Interviewer: The target is a BrnT family toxin from an Acidobacteriota bacterium: MFRWDESKREKVIAEHGVDFAGIEDVFDDPFGVYYDDFNHSGEEMRYAVIGKTARYGLVILIFSAQGEEIRFITARRAEKWMVKKYERQRKRY

The starting nanobody, numbered sequentially along its chain, is: EVQLVESGGGVVQPGGSLRLSCVASRILVIVRIMAWYRQTPGNQRDWLATIRIGDRTTYADSVKGRFTVSRDNAKNTVYLQMNSLRPEDTALYYCRDEHSGYWGQGTLVTVSS

The two are predicted to dock like this:
Amino acid sequence: MFRWDESKREKVIAEHGVDFAGIEDVFDDPFGVYYDDFNHSGEEMRYAVIGKTARYGLVILIFSAQGEEIRFITARRAEKWMVKKYERQRKRY
Amino acid sequence: EVQLVESGGGVVQPGGSLRLSCVASRILVIVRIMAWYRQTPGNQRDWLATIRIGDRTTYADSVKGRFTVSRDNAKNTVYLQMNSLRPEDTALYYCRDEHSGYWGQGTLVTVSS
């Protein structure tokens, strides 16, 4: 179900301090903020989710979905404006 | 905006079965927390079942063992299989995307002899 390029995983760890293998629980956050139709590159639809993870707190994950496969593209800890968006959505519920 | 369209409701006899469908647009059901609720006149909507990523499911005690939530990710559709139906299951049935809070319009199920 979850897939990624191992060299990309290594780069994201080095650059952002976030391991793809440690953030699958982002999808379990009922307050997750989703962005769809993120893509202008033409071939692959990309999506984003801002959500809580046990290991890193609030992260943003960029992913694609095709069939039963969810591919992680990049991830990092949420920036201040992302935290504000997340908190606004959470307070509505 | 999220759009959810329920279908499959109808009239059935006690002990019968129905399968409800919820077709989603502008979201991917594979990554969403999706739920089924029902409502009788004059009452609040009651939670019935939830499906999460990895096909993890939970059920209200009142429907456990009789109802099954599932999904078809290729069709972006969530299902509610209802077995051993009883007159008290008569209600308007809704699906909901728990992330957005959006509801479908509902599909009516009537269980009567």

Designer: The structures and binding changes here all come from a prediction model, and none is measured.

Interviewer: I need a binder at least as good as the starting one. Does mutating histidine 99 to asparagine clear that bar?

Designer: No, it is predicted to fall short. In CDR3, His99 hydrogen-bonds to the target's Asp29 backbone and rests against its Pro30, Gly32 and Tyr34. The variant has no reliable binding pose, so the smaller amide's contacts are uncertain. His99 stays.

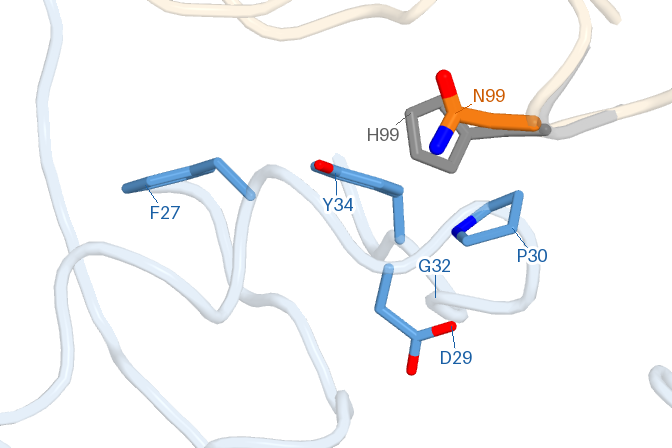
Histidine 99 to asparagine, overlaid on the earlier pose, with the old side chain gray, the new one orange and target Asp29, Pro30, Gly32 and Tyr34 blue. Dashes in these pictures mark polar contacts in a single prediction; the text counts only contacts that most of the models share.

Interviewer: Could glycine 54 to methionine, with glycine 101 to proline, boost predicted affinity?

Designer: Yes, the model expects a large boost. In CDR2, Gly54 only grazes the target's Met1, whereas methionine lies against both Met1 and Phe2. In CDR3, Pro101 trades a backbone hydrogen bond to the target's Tyr93 for packing against it. Both plausibly bury more nonpolar surface, though I can't divide the credit. This variant becomes the parent sequence.

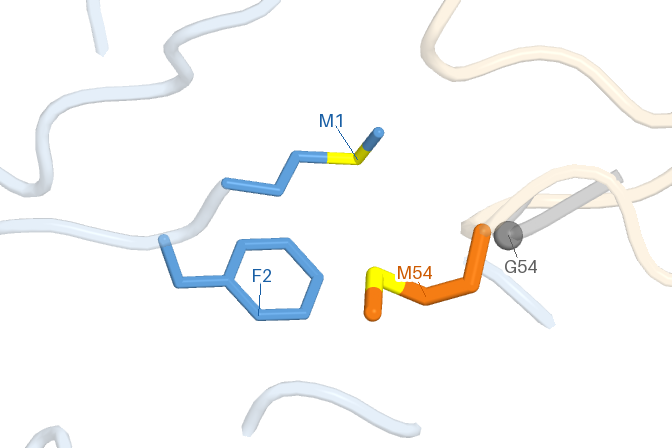
Glycine 54 to methionine beside target Met1 and Phe2.

Interviewer: Does isoleucine 30 to threonine, with serine 100 to isoleucine, weaken the modelled interaction?

Designer: Yes, it weakens sharply, and the model finds no dependable pose. Ile30 in CDR1 sits against the target's Glu68 and Ile70, while Ser100 makes a backbone hydrogen bond to its Tyr93. Threonine may be too polar for the first site, or isoleucine too bulky for the second.

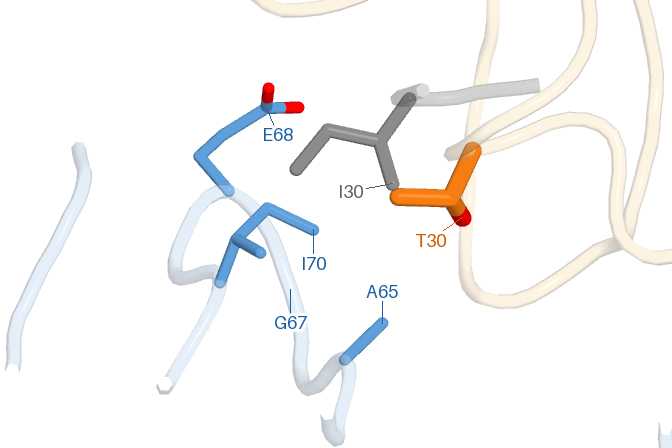
Isoleucine 30 to threonine near target Glu68 and Ile70.

Interviewer: Does arginine 32 to lysine at least match the parent sequence?

Designer: No, it is predicted to fall far short. Lysine keeps the charge and still leans on the target's Tyr34, but the binder's neighboring Val31 loses its backbone hydrogen bond to that tyrosine. I infer that arginine's flat guanidinium group helps hold CDR1 in place along this target strand.

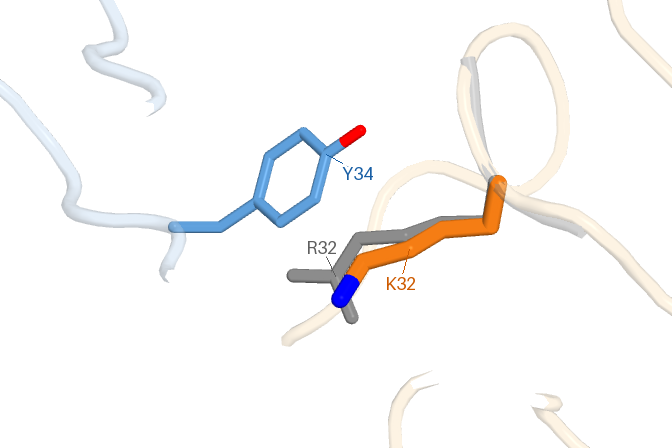
Arginine 32 to lysine beside target Tyr34.

Interviewer: Could serine 100 to asparagine improve predicted binding?

Designer: No, binding likely stays level in the model. Ser100's backbone bond to the target's Tyr93 disappears, and asparagine makes no consistent contact, so that bond seems to contribute little. With no gain, serine stays.

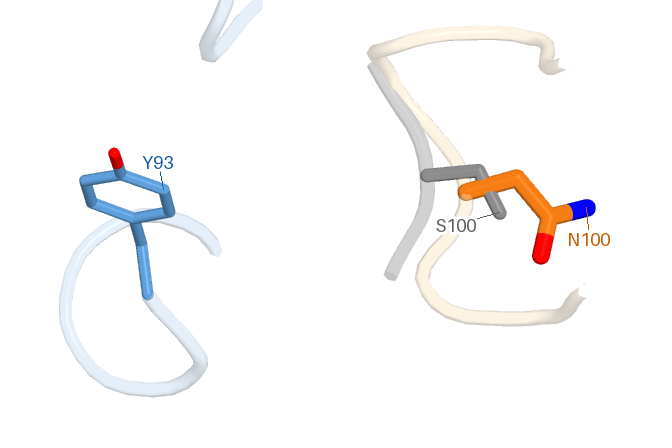
Serine 100 to asparagine near target Tyr93.

Interviewer: Do arginine 52 to phenylalanine and isoleucine 53 to leucine together loosen the predicted complex?

Designer: Yes, greatly, and no credible pose remains. In CDR2, Arg52 just brushes the target's Asp28, while Ile53 nestles against its Phe2, Phe27 and Ile70. Losing a positive charge near an acid could hurt, as could moving the side-chain branch in a hydrophobic patch. This variant can't separate the two.

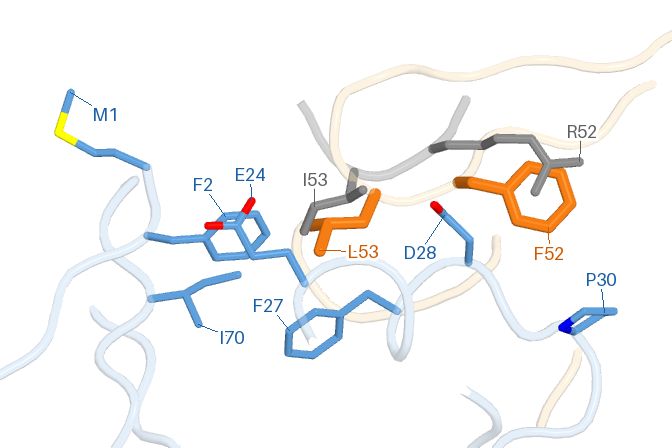
Arginine 52 to phenylalanine and isoleucine 53 to leucine near target Phe2, Phe27, Asp28 and Ile70.

Interviewer: Is isoleucine 33 to leucine at least as good as the parent sequence?

Designer: No, it is computed to be much worse. Ile33 in CDR1 fits against the target's Asp28 and Pro30, which leucine hardly reaches. The binder also loses Arg56's salt bridge to Asp28 and His99's contact with the target's Gly32. The two side chains are isomers, so shape seems to matter, with effects reaching the other loops.

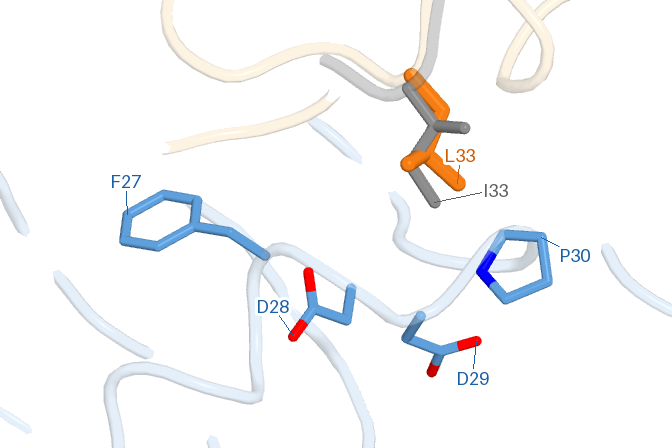
Isoleucine 33 to leucine beside target Asp28 and Pro30.

Interviewer: Could isoleucine 33 to threonine raise predicted affinity?

Designer: No, the prediction is a steep drop, with no trustworthy pose. Threonine branches at the beta carbon as isoleucine does, but is shorter and polar. Taken with leucine, this suggests that the spot against the target's Asp28 and Pro30 needs both isoleucine's shape and its nonpolar bulk.

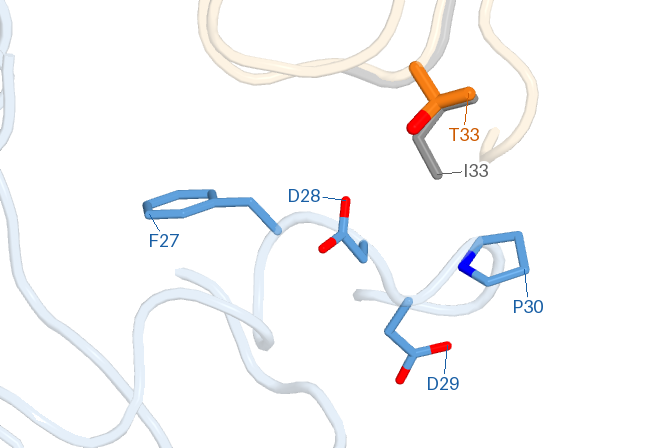
Isoleucine 33 to threonine, overlaid on the earlier pose, near target Asp28 and Pro30.

Interviewer: Does arginine 56 to proline, with histidine 99 to phenylalanine, weaken the computed interaction?

Designer: Yes, severely, and the model can't place the binder with confidence. Proline removes the charge that pairs with the target's Asp28 and constrains the CDR2 backbone. Phenylalanine keeps a ring at 99, but its side chain can't hydrogen-bond to the target's Asp29 backbone. Either could explain the loss.

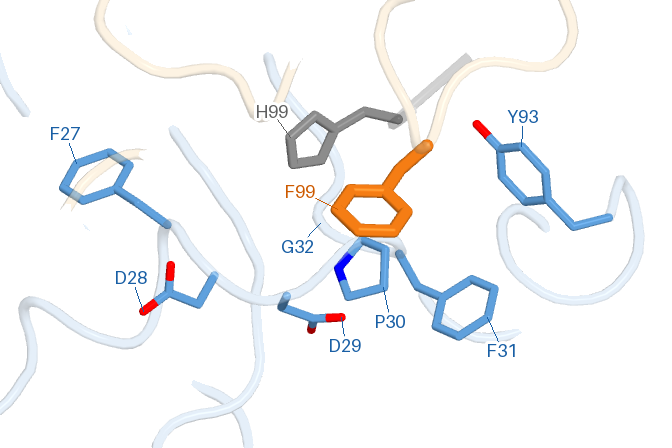
Histidine 99 to phenylalanine, overlaid on the earlier pose, near target Asp29, Pro30 and Gly32.

Interviewer: Does isoleucine 33 to asparagine, with histidine 99 to phenylalanine, hold its own against the parent sequence?

Designer: No, it is predicted to fall well behind, again without a settled pose. It puts a polar group where Ile33 meets the target's Pro30, and a nonpolar ring where His99 bonds to the target's backbone. Other substitutions at 33 are costly alone, so I can't single out phenylalanine.

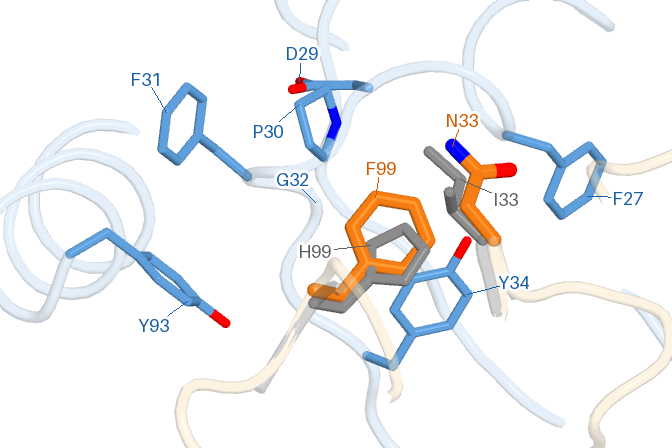
Isoleucine 33 to asparagine and histidine 99 to phenylalanine, overlaid on the earlier pose, near target Asp29, Pro30 and Tyr34.

Interviewer: Could histidine 99 to asparagine, this time on the current parent sequence, boost predicted binding?

Designer: Yes, the model now expects a clear gain. Asn99 gives up histidine's packing on the target's Pro30 and Gly32, but hydrogen-bonds to the backbone of Pro30 as well as Asp29. It keeps contact with the target's Tyr34 and backbone bonds to Gln89 and Tyr93. The same mutation loses ground in the starting design, so its benefit appears to depend on Met54, Pro101 or both, perhaps because they steady the pose. Asn99 joins the parent sequence.

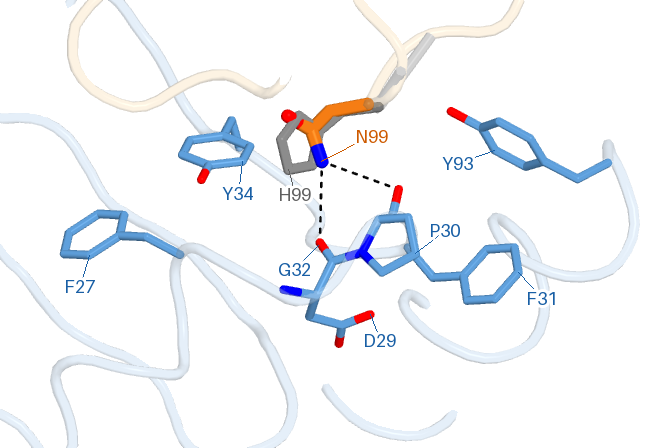
Histidine 99 to asparagine beside target Asp29, Pro30, Tyr34 and Tyr93.

Interviewer: Does arginine 52 to tyrosine weaken predicted binding?

Designer: Yes, heavily, leaving no reliable pose. Arg52's faint contact with the target's Asp28 doesn't explain so large a loss. Both variants with an aromatic here fare badly, so the charge may matter at a distance, or a ring may distort CDR2.

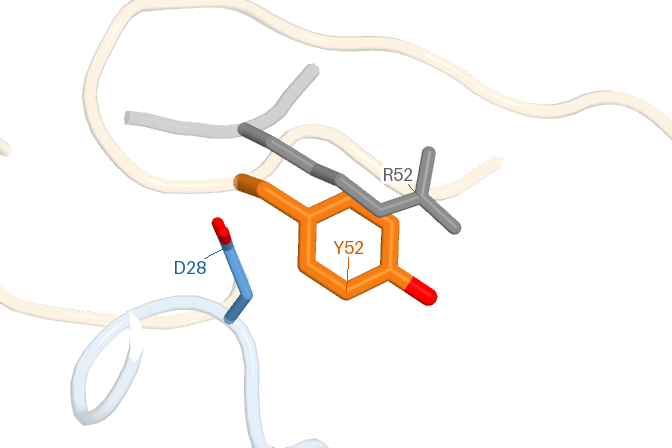
Arginine 52 to tyrosine near target Asp28.

Interviewer: Does isoleucine 30 to valine, with isoleucine 53 to arginine, measure up to the parent sequence?

Designer: No, it is predicted to be far worse, and its pose is uncertain. Valine shortens the side chain lying on the target's Glu68 and Ile70, while arginine brings a long, charged group to its Phe2 and Phe27. The charge looks the harsher mismatch, but neither mutation is isolated.

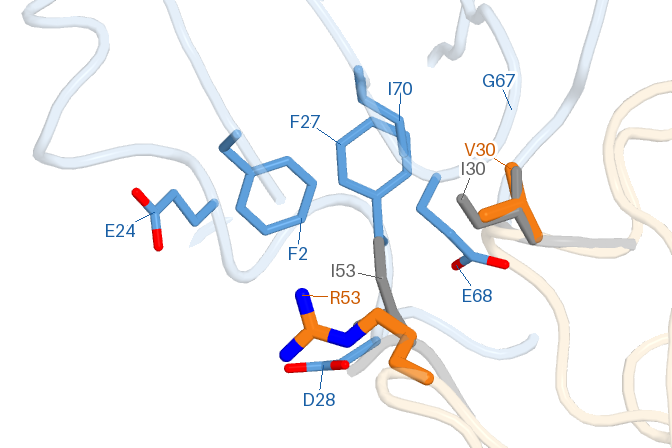
Isoleucine 30 to valine and isoleucine 53 to arginine near target Phe2, Phe27, Glu68 and Ile70.

Interviewer: Could isoleucine 53 to valine increase modelled affinity?

Designer: Yes, it is predicted to bind better. Valine touches the same target residues, Phe2 and Phe27, so the contacts don't reveal why. It stays hydrophobic and beta-branched, and being one carbon smaller may let it sit more easily against those rings. Val53 is carried forward.

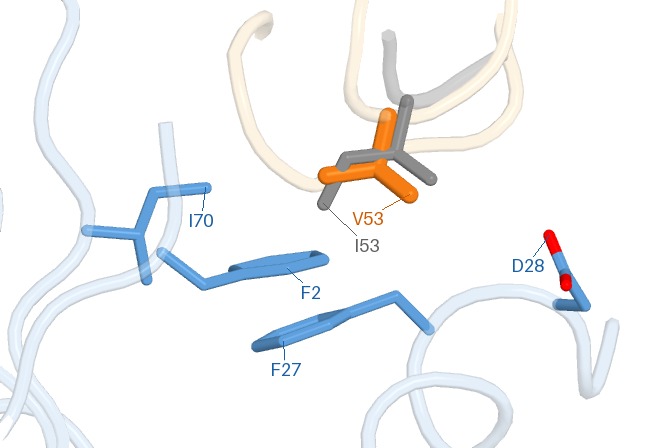
Isoleucine 53 to valine beside target Phe2 and Phe27.

Interviewer: Does asparagine 99 to serine weaken the predicted interaction?

Designer: Yes, it weakens it. Serine still bonds to the target's Pro30 backbone and to Tyr93, but loses the bonds to Asp29 and Gln89 and the contact with Tyr34. It is probably too short to span this site as asparagine does.

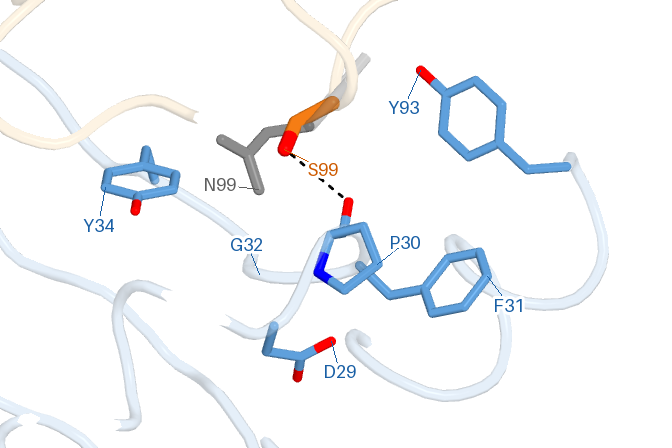
Asparagine 99 to serine near target Asp29, Pro30, Tyr34 and Tyr93.

Interviewer: Does arginine 56 to asparagine keep pace with the parent sequence?

Designer: No, it is predicted to fall short. Arg56 forms a salt bridge with the target's Asp28, whereas the shorter, neutral asparagine makes no lasting contact. That suggests the charge pair is worth keeping.

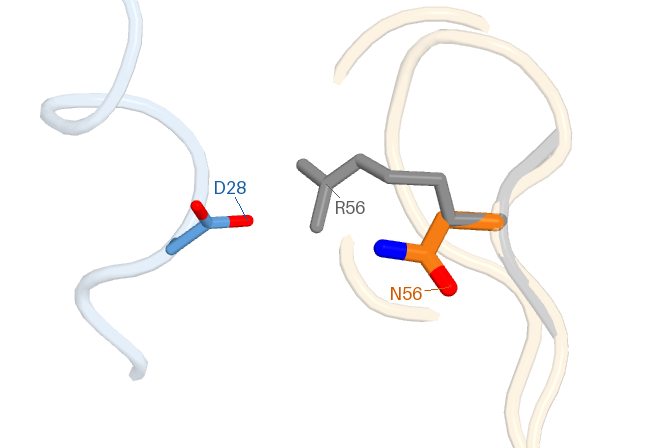
Arginine 56 to asparagine near target Asp28.

Interviewer: Could arginine 32 to tryptophan, with arginine 96 to leucine, strengthen predicted binding?

Designer: No, the model expects much weaker binding and finds no convincing pose. In this parent sequence, Arg32 lies on the target's Tyr34 and forms a salt bridge with its Asp36, which tryptophan cannot do. Arg96 in CDR3 only skims the target's Tyr93, but may support the loop, so either mutation could be responsible.

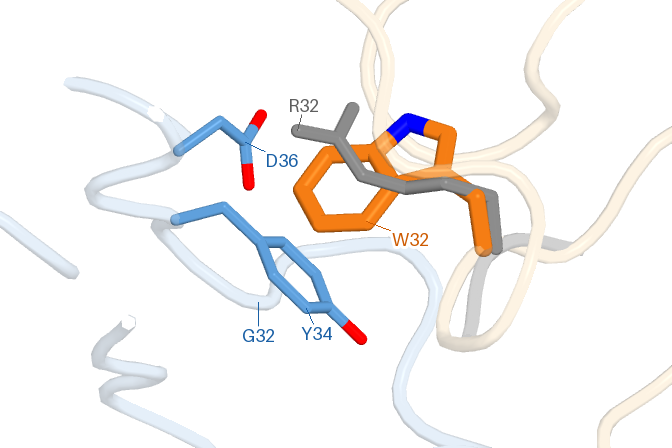
Arginine 32 to tryptophan, overlaid on the earlier pose, near target Tyr34 and Asp36.

Interviewer: Does leucine 28 to isoleucine, with valine 31 to isoleucine, weaken the modelled interaction?

Designer: Yes, by a wide margin, although the contacts don't show why. Binder position 28 still meets the target's Tyr47. Position 31 still sits among its Phe27, Tyr34, Phe63 and Ile70 and keeps the backbone bond to Tyr34. An extra carbon may crowd that pocket, or the new branching at 28 may strain CDR1.

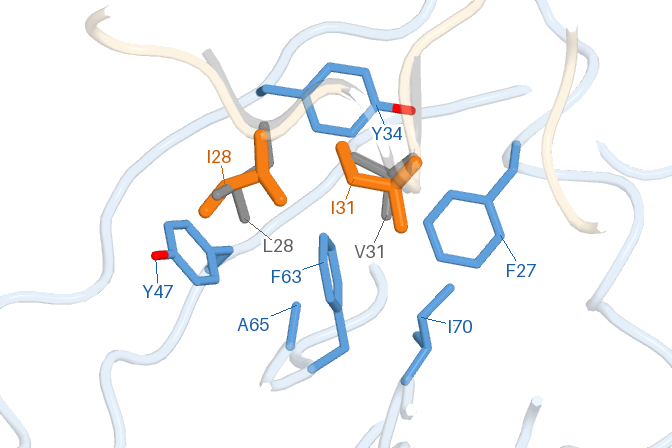
Leucine 28 to isoleucine and valine 31 to isoleucine among target Phe27, Tyr34, Tyr47, Phe63 and Ile70.

Interviewer: Which design comes out best overall?

Designer: The one carrying isoleucine 53 to valine, glycine 54 to methionine, histidine 99 to asparagine and glycine 101 to proline. It has a confidently modelled interface and is predicted to bind far better than the start. Its sequence is: EVQLVESGGGVVQPGGSLRLSCVASRILVIVRIMAWYRQTPGNQRDWLATIRVMDRTTYADSVKGRFTVSRDNAKNTVYLQMNSLRPEDTALYYCRDENSPYWGQGTLVTVSS

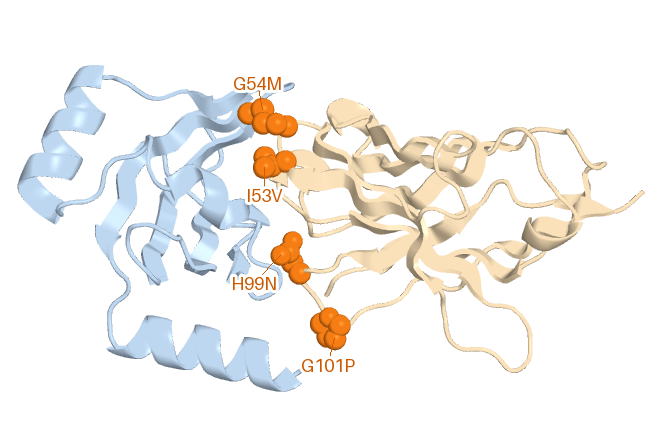
The whole final complex, with the target pale blue, the binder pale orange and side chains that differ from the start as orange spheres.

Interviewer: What does this target want from a binder?

Designer: The predictions favor closely fitted hydrophobic side chains with well-placed polar ones around them. In CDR1, that means Val31 in the target's pocket of Phe27, Tyr34, Phe63 and Ile70, with Leu28 on its Tyr47, Ile30 on its Ile70 and Ile33 on its Pro30. In CDR2, they favor a small, branched Val53 against the target's Phe2 and Phe27. Met54 on the target's Met1 and Phe2 and Pro101 on its Tyr93 are favored as a pair.

The target's acids suit arginines, with binder Arg32 at Asp36 and Arg56 at Asp28, and Arg52 is best retained too. With Met54 and Pro101 present, asparagine is preferred at 99, where it reaches the backbone of the target's Asp29 and Pro30. Position 100 tolerates either serine or asparagine.

The predictions argue against polar residues at 33, aromatics at 52, a neutral residue at 56 and a side chain as short as serine at 99. Above all, they warn against assuming that similar residues are interchangeable in CDR1, where even lysine at 32 or leucine at 33 carries a large predicted cost.